# Substitutions in an antibody Fv modelled against a Kosakonia DUF7480 protein

The target was a DUF7480 domain-containing protein from Kosakonia: MKKMVLVGLSVLSLAACHQNPQPPQLRAKAVANADNVCVLVQPEGDEKVAIVKIAEVGDPQNALEKYDINDTAASSDTCMPTYGYKFEKGHSYNFTVYLDSDEKREKAIIPSSRIFSVGFAVRDNNGNTEIFSDN

The starting Fv, numbered sequentially along each chain, was: VH: QVQLQESGPGLVKPSETLSLTCTVSGGSMSIYYWSWVRQPPGKGLEWIGYIGYKGTAFYNPSLKSRLTISVDMSKSQFSLTLSSATAADTAVYYCARLDNTDSLIKYDYWGQGTLVTVSS VL: DIVMTQSPLSLPVTPGEPASISCRSSQSLVNINGYNLLAWYLQKPGQSPQLLIYLASNRASGVPDRFSGSGSGTDFTLKISRVEAEDVGVYYCMQLASKSHTFGQGTRLEIK

The two are predicted to dock like this:
Amino acid sequence: MKKMVLVGLSVLSLAACHQNPQPPQLRAKAVANADNVCVLVQPEGDEKVAIVKIAEVGDPQNALEKYDINDTAASSDTCMPTYGYKFEKGHSYNFTVYLDSDEKREKAIIPSSRIFSVGFAVRDNNGNTEIFSDN
Amino acid sequence: QVQLQESGPGLVKPSETLSLTCTVSGGSMSIYYWSWVRQPPGKGLEWIGYIGYKGTAFYNPSLKSRLTISVDMSKSQFSLTLSSATAADTAVYYCARLDNTDSLIKYDYWGQGTLVTVSS
Amino acid sequence: DIVMTQSPLSLPVTPGEPASISCRSSQSLVNINGYNLLAWYLQKPGQSPQLLIYLASNRASGVPDRFSGSGSGTDFTLKISRVEAEDVGVYYCMQLASKSHTFGQGTRLEIK
């Protein structure tokens, strides 16, 4: 009886959950590569890099947005292009990458694009660059 | 901020071609789909079609035989032509952006709309 | 085409009272990833449509939390927990699940 009252709401609520699936929050990975920052994504199928956005946390005018990228293949082991954006030690950044699929566009598959993002801090460790990211 | 603005003649004669342009400002056309929607006076919204930034278009089947949507990335514009116009094509025409990413699938930015009247 | 049917088509509401709008599709709106490709729009008098809800239940940025969307498959509901005067207008559901997107007929919400 007590279980049926609790389970009555829980069974009707939990078993009959009406929540829609949430889109995944796709995370890029930021790592150090010598004195540079390397951002990695996980492409699928024929996906190519289409947009890169980089911004400094707390300094919105220090930002780069590169659109209309159409000749950059994506692979899981290749750093995303940064187009000369300078990452400074002691600063934090947001990095966003759009991957786009021509095959999905031609087939009218929606969605045809995926977004990867990562926030990270750049630190100095005895002259070496270290990256601290939100996983 | 991304802004969309419709432009074109507000009066079209029957049997002539209805033509509209949407100018996109404050952002790139890359990635997105670019859409037309219309609303006859006092009636509901009717989806017309959309075009991807690379030029592949999809149309409302009821309009497809008369309809062309095109995109010009260099001008940040996309356009609509609807041939053989009739009074049934009198409507407010909206342009809109379709965000087609896996986390954001929606029509998020709309123009203010422009009335096109098809009349003798 | 996927047919979208809204009910009611006219919805007079006393301010402060709840409102509920139903949208039914002729086919499932679930895509291959399991998402319900259903959106809700409000068109206030003399304005362009504005997005309220996407993916059946996600509020767009800046939309008050008195608006909520629910449902899956073919049956969807928009709820307004307490109607305010600024909520007057026509509400449309829209499916994005097929190559040809379609709107419902609209529900006119009015203060009575």

All structures, and the effect of every substitution, came from computational prediction and were not measured.

(1) Heavy I31W was predicted to bind more weakly than the starting design, which remained the parent. In CDR-H1, isoleucine lay against target I51, Y98, D100 and S113 and made a backbone hydrogen bond to target R105. Tryptophan kept these contacts and reached target A50. Although new contacts formed elsewhere, heavy S28 left target Y67, and hydrogen bonds from heavy Y53 to target D100 and light N36 to target N20 disappeared. The bulky indole may have shifted the Fv on the target.

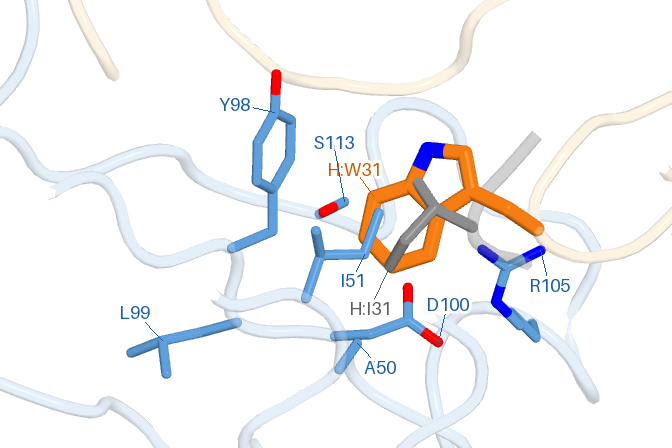
Heavy I31W is shown with target A50, I51, Y98, D100, R105 and S113, with the old side chain gray, the new one orange and target residues blue. Each close-up shows one of several predicted models, with close polar atoms joined by dashes; the description keeps to bonds found in a majority of the models.

(2) Heavy S30V was predicted to bind more tightly and became the parent. This CDR-H1 serine had hydrogen-bonded to target D68, whereas valine rested against target I51, Y67 and D68. The added nonpolar contact probably outweighed the lost bond in this background.

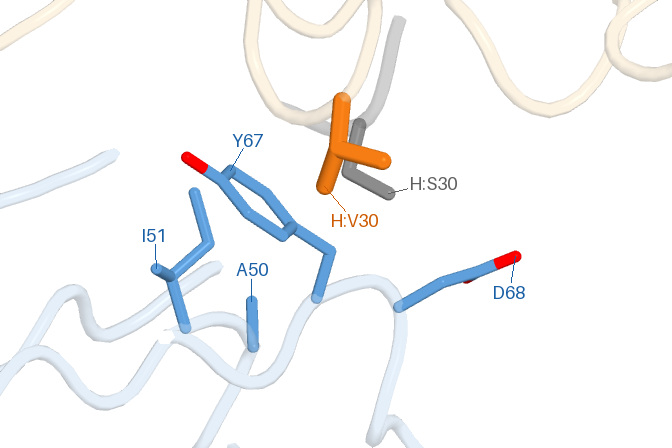
Heavy S30V is shown with target A50, I51, Y67 and D68.

(3) Heavy I31S had a negative predicted effect and was dropped. Serine preserved the backbone bond to target R105 and added a hydrogen bond to target S113, but gave up the packing against target A50, I51, Y98, D100 and S113. Together with the tryptophan mutant, this suggested that the site suited a medium-sized hydrophobic side chain.

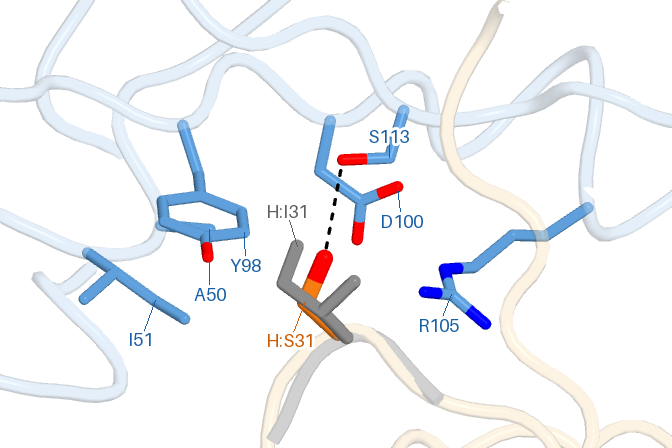
Heavy I31S is shown with target A50, I51, Y98, D100, R105 and S113.

(4) Light L55A was predicted to bind far worse than the parent and was discarded. The CDR-L2 leucine had touched target P23, while alanine made no lasting contact. In CDR-H3, heavy L104 picked up target P23, but heavy N100 and D102 lost their backbone bonds to target S112 and S113, and heavy D102 also left target R114. The leucine may therefore have helped to position CDR-H3 for backbone pairing.

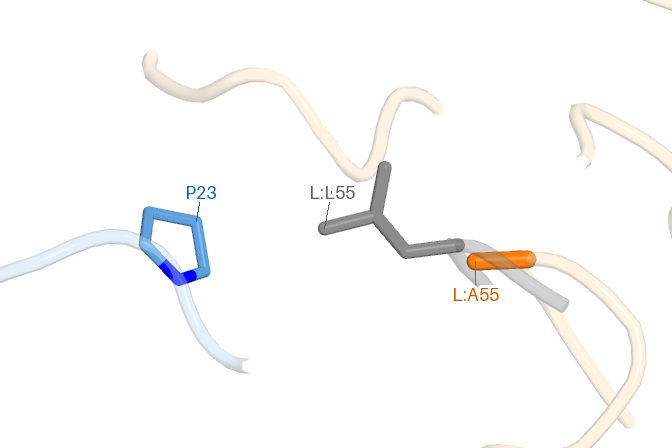
Light L55A is shown with target P23.

(5) Heavy Y32V underperformed in silico and was not kept. The CDR-H1 tyrosine had only grazed target Y98 and R105. Valine formed a backbone hydrogen bond to target R105, and heavy N100 gained one with target S113. However, heavy V30 lost contact with target I51, and heavy Y53 lost its bond to target D100. The ring possibly mattered as a support for neighbouring residues.

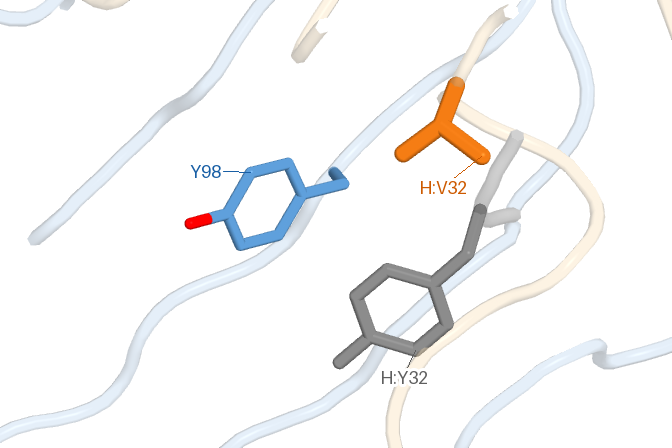
Heavy Y32V is shown with target Y98.

(6) The mutant combining heavy T101S, heavy I105L and light N36L was predicted to bind more weakly, leaving the parent in place. In CDR-H3, heavy S101 kept target I115 but lost target S113, and heavy L105 kept target I110 but lost target P111. In CDR-L1, light L36 replaced a hydrogen bond to target N20 with simple packing. Each substitution removed an interaction, so none could be singled out.

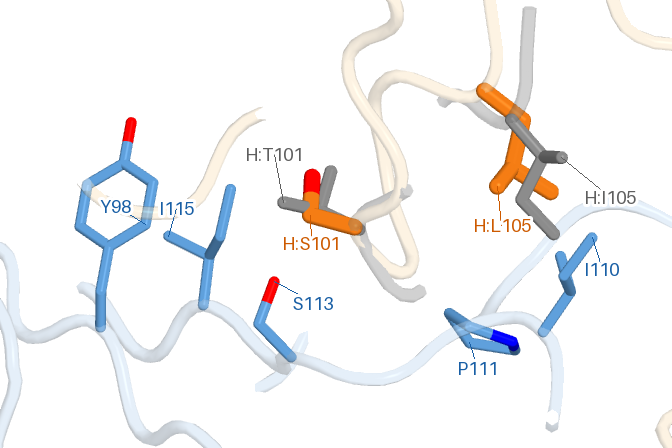
Heavy T101S and I105L are shown with target Y98, I110, P111, S113 and I115.

(7) Heavy N100F, T101I and D102P together had a large negative predicted effect and were discarded. In the parent, this CDR-H3 stretch paired its backbone with target S112 and S113 and lay against target P111, S113, R114 and I115. The mutant could not be placed reliably on the target, so its contacts were unknown. Proline lacks an amide hydrogen for backbone pairing, and phenylalanine cannot reproduce the asparagine's side-chain bond to target S112. Either could have contributed, but neither was tested alone.

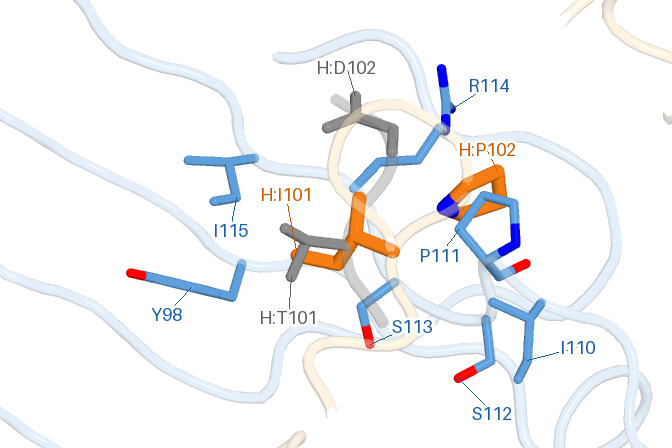
Heavy D102P and T101I, laid onto the parent's pose, are shown with target Y98 and I110 through I115.

(8) With heavy D102E, light N31L and light S57N, the Fv was predicted to bind worse, and the parent stood. Glutamate retained the aspartate's contacts with target P111, S113 and R114. Both light positions stayed peripheral, 31 near target I110 and 57 near target N20. Elsewhere, heavy Y33 came away from target R105, while light K99 gained a hydrogen bond to the backbone of target K107. These small shifts did not clearly explain the result.

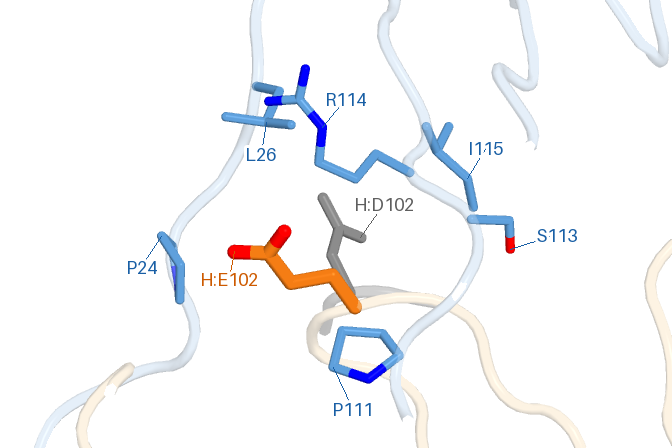
Heavy D102E is shown with target P24, L26, P111, S113, R114 and I115.

(9) Light Y35M left predicted binding about the same and was not adopted. The CDR-L1 tyrosine had lain along target P21, Q22 and P23, whereas methionine found no stable contact. Aromatic rings often stack well on proline, but this contact appeared dispensable.

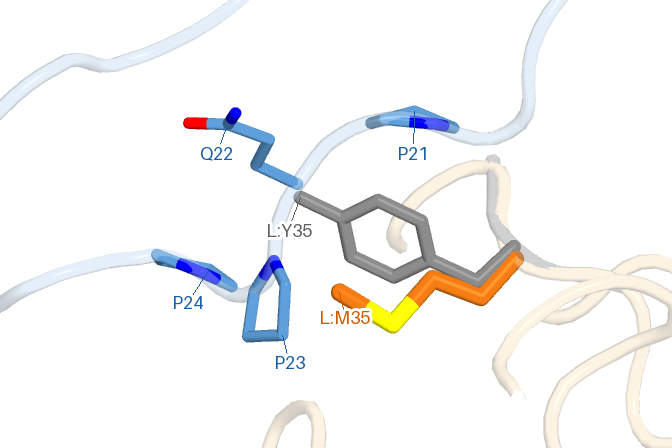
Light Y35M is shown with target P21, Q22, P23 and P24.

(10) Heavy Y50L was roughly neutral in silico, so the parent was retained. The CDR-H2 tyrosine had only brushed target A108 and I110, and leucine held neither. Heavy N100 gained hydrogen bonds to the backbone of target S112 and S113, while heavy Y33 lost its packing on target R105, changes that may have offset each other.

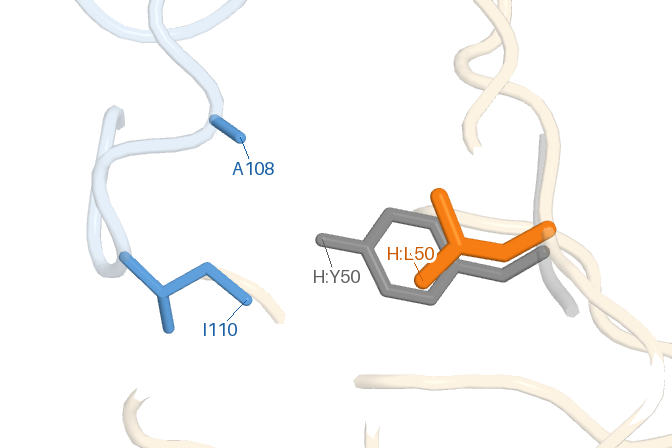
Heavy Y50L is shown with target A108 and I110.

(11) Heavy Y33F, heavy Y53F and light L55F jointly underperformed in silico and were not carried forward. Heavy F33 still met target R105, and light F55 still met target P23. In CDR-H2, heavy F53 kept target R105 and reached target I69, but lost the hydrogen bond to target D100. Heavy V30 also left target D68. The missing hydroxyl at heavy 53 was a plausible cause, though it was not isolated.

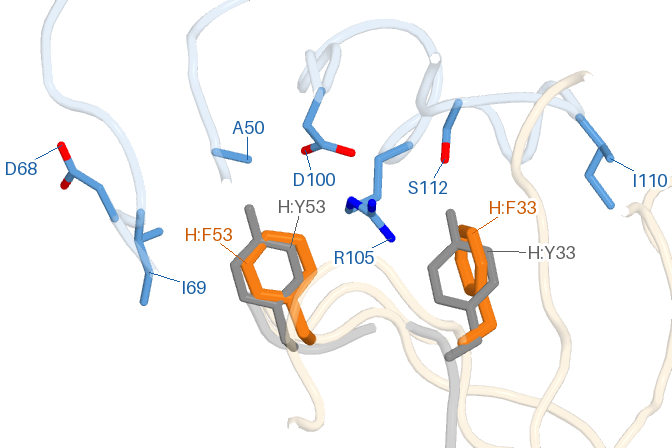
Heavy Y53F and Y33F are shown with target D68, I69, D100, R105 and S112.

(12) Heavy L104R had a positive predicted effect and gave the new parent. The CDR-H3 leucine had scarcely reached target I115, whereas arginine packed against it. No salt bridge appeared, so the gain may have reflected the reach of the longer side chain more than its charge.

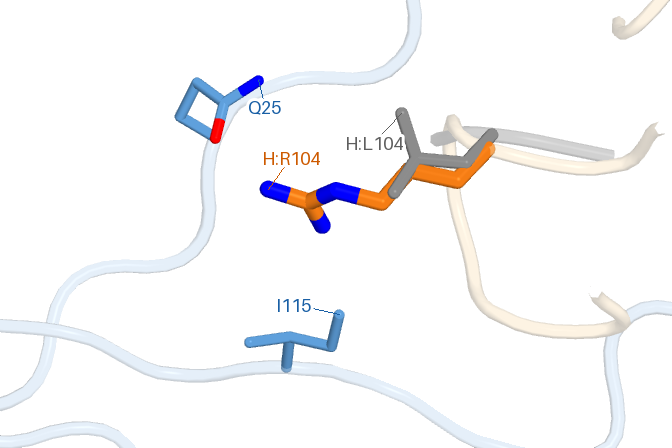
Heavy L104R is shown with target Q25 and I115.

(13) The mutant carrying heavy Y33M, heavy Y50H and light N31R was predicted to bind about as well as the parent and was not adopted. Heavy Y33 had been marginally in contact with target R105 and S112, and methionine stayed just within reach of the former. Heavy H50 lost faint contacts with target A108 and I110, and light R31 lost a hydrogen bond to the backbone of target I110. These positions seemed tolerant, although opposing effects could not be excluded.

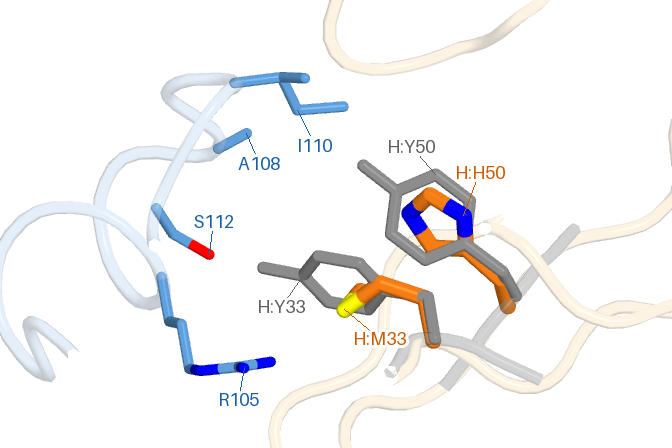
Heavy Y33M and Y50H are shown with target R105, A108, I110 and S112.

(14) Heavy V30S, light L37F and light S57D together outperformed the parent in silico and were kept. Heavy S30 regained its hydrogen bond to target D68 at the expense of the valine's packing. In CDR-L1, light F37 pressed against target I110, which leucine had only skimmed. In CDR-L2, where serine had made no persistent contact, light D57 hydrogen-bonded to target H18 and Q22. Heavy Y33, Y53 and K54 gained contacts, while heavy I31, T101 and D102 lost some. The new light-chain contacts may have outweighed the loss of valine, but the three contributions were not separated.

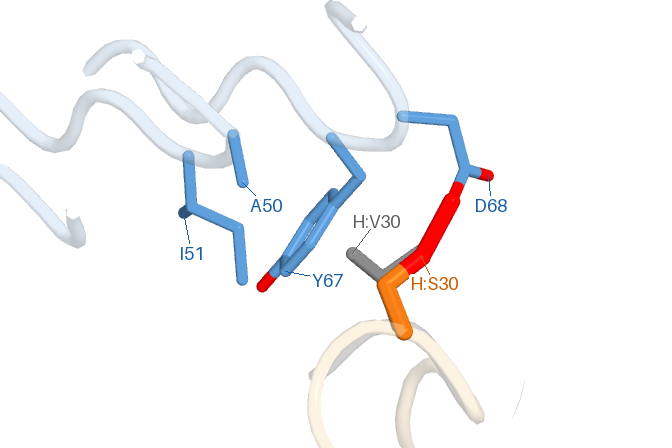
Heavy V30S is shown with target A50, I51, Y67 and D68.

Mutant 14 was the best design overall and was predicted to bind far better than the start, with a confidently modelled interface. Because heavy position 30 had reverted, it differed only by heavy L104R, light L37F and light S57D.

Its sequence was: VH: QVQLQESGPGLVKPSETLSLTCTVSGGSMSIYYWSWVRQPPGKGLEWIGYIGYKGTAFYNPSLKSRLTISVDMSKSQFSLTLSSATAADTAVYYCARLDNTDSRIKYDYWGQGTLVTVSS VL: DIVMTQSPLSLPVTPGEPASISCRSSQSLVNINGYNFLAWYLQKPGQSPQLLIYLADNRASGVPDRFSGSGSGTDFTLKISRVEAEDVGVYYCMQLASKSHTFGQGTRLEIK

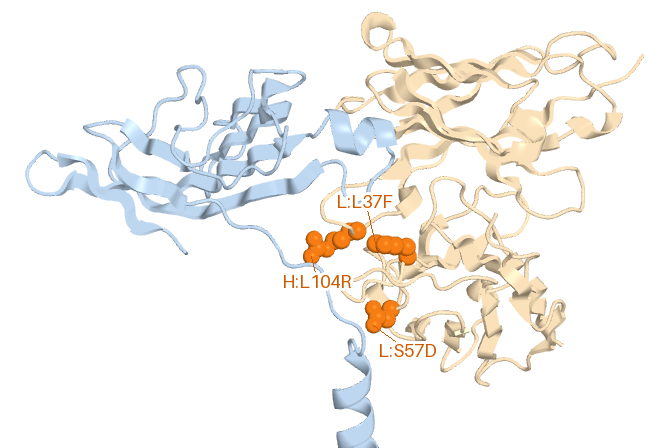
The final complex is shown with the target pale blue, the Fv pale orange and the side chains that differ from the start as orange spheres.

Overall, the predictions favored a CDR-H3 that paired its backbone with target S112 and S113, using asparagine, threonine and aspartate at heavy 100 to 102. Around it, they favored medium-sized hydrophobic residues at heavy 31, against target I51 and Y98, and at light 55, against target P23. They also favored tyrosine at heavy 32 and a long arginine at heavy 104, which in the final model had moved from target I115 to target P23. Support for a hydroxyl at heavy 53 near target D100, an aromatic ring at light 37 on target I110 and a hydrogen-bond acceptor at light 57 near target H18 and Q22 came only from combined substitutions. At heavy 30, valine was preferred when tested alone, although the best design carried serine.

Light 35 and heavy 50 tolerated the replacements tried. The predictions disfavored a very large or a small polar residue at heavy 31 and, most strongly, shortening light 55 to alanine or replacing heavy 100 to 102 with a hydrophobic, proline-containing stretch.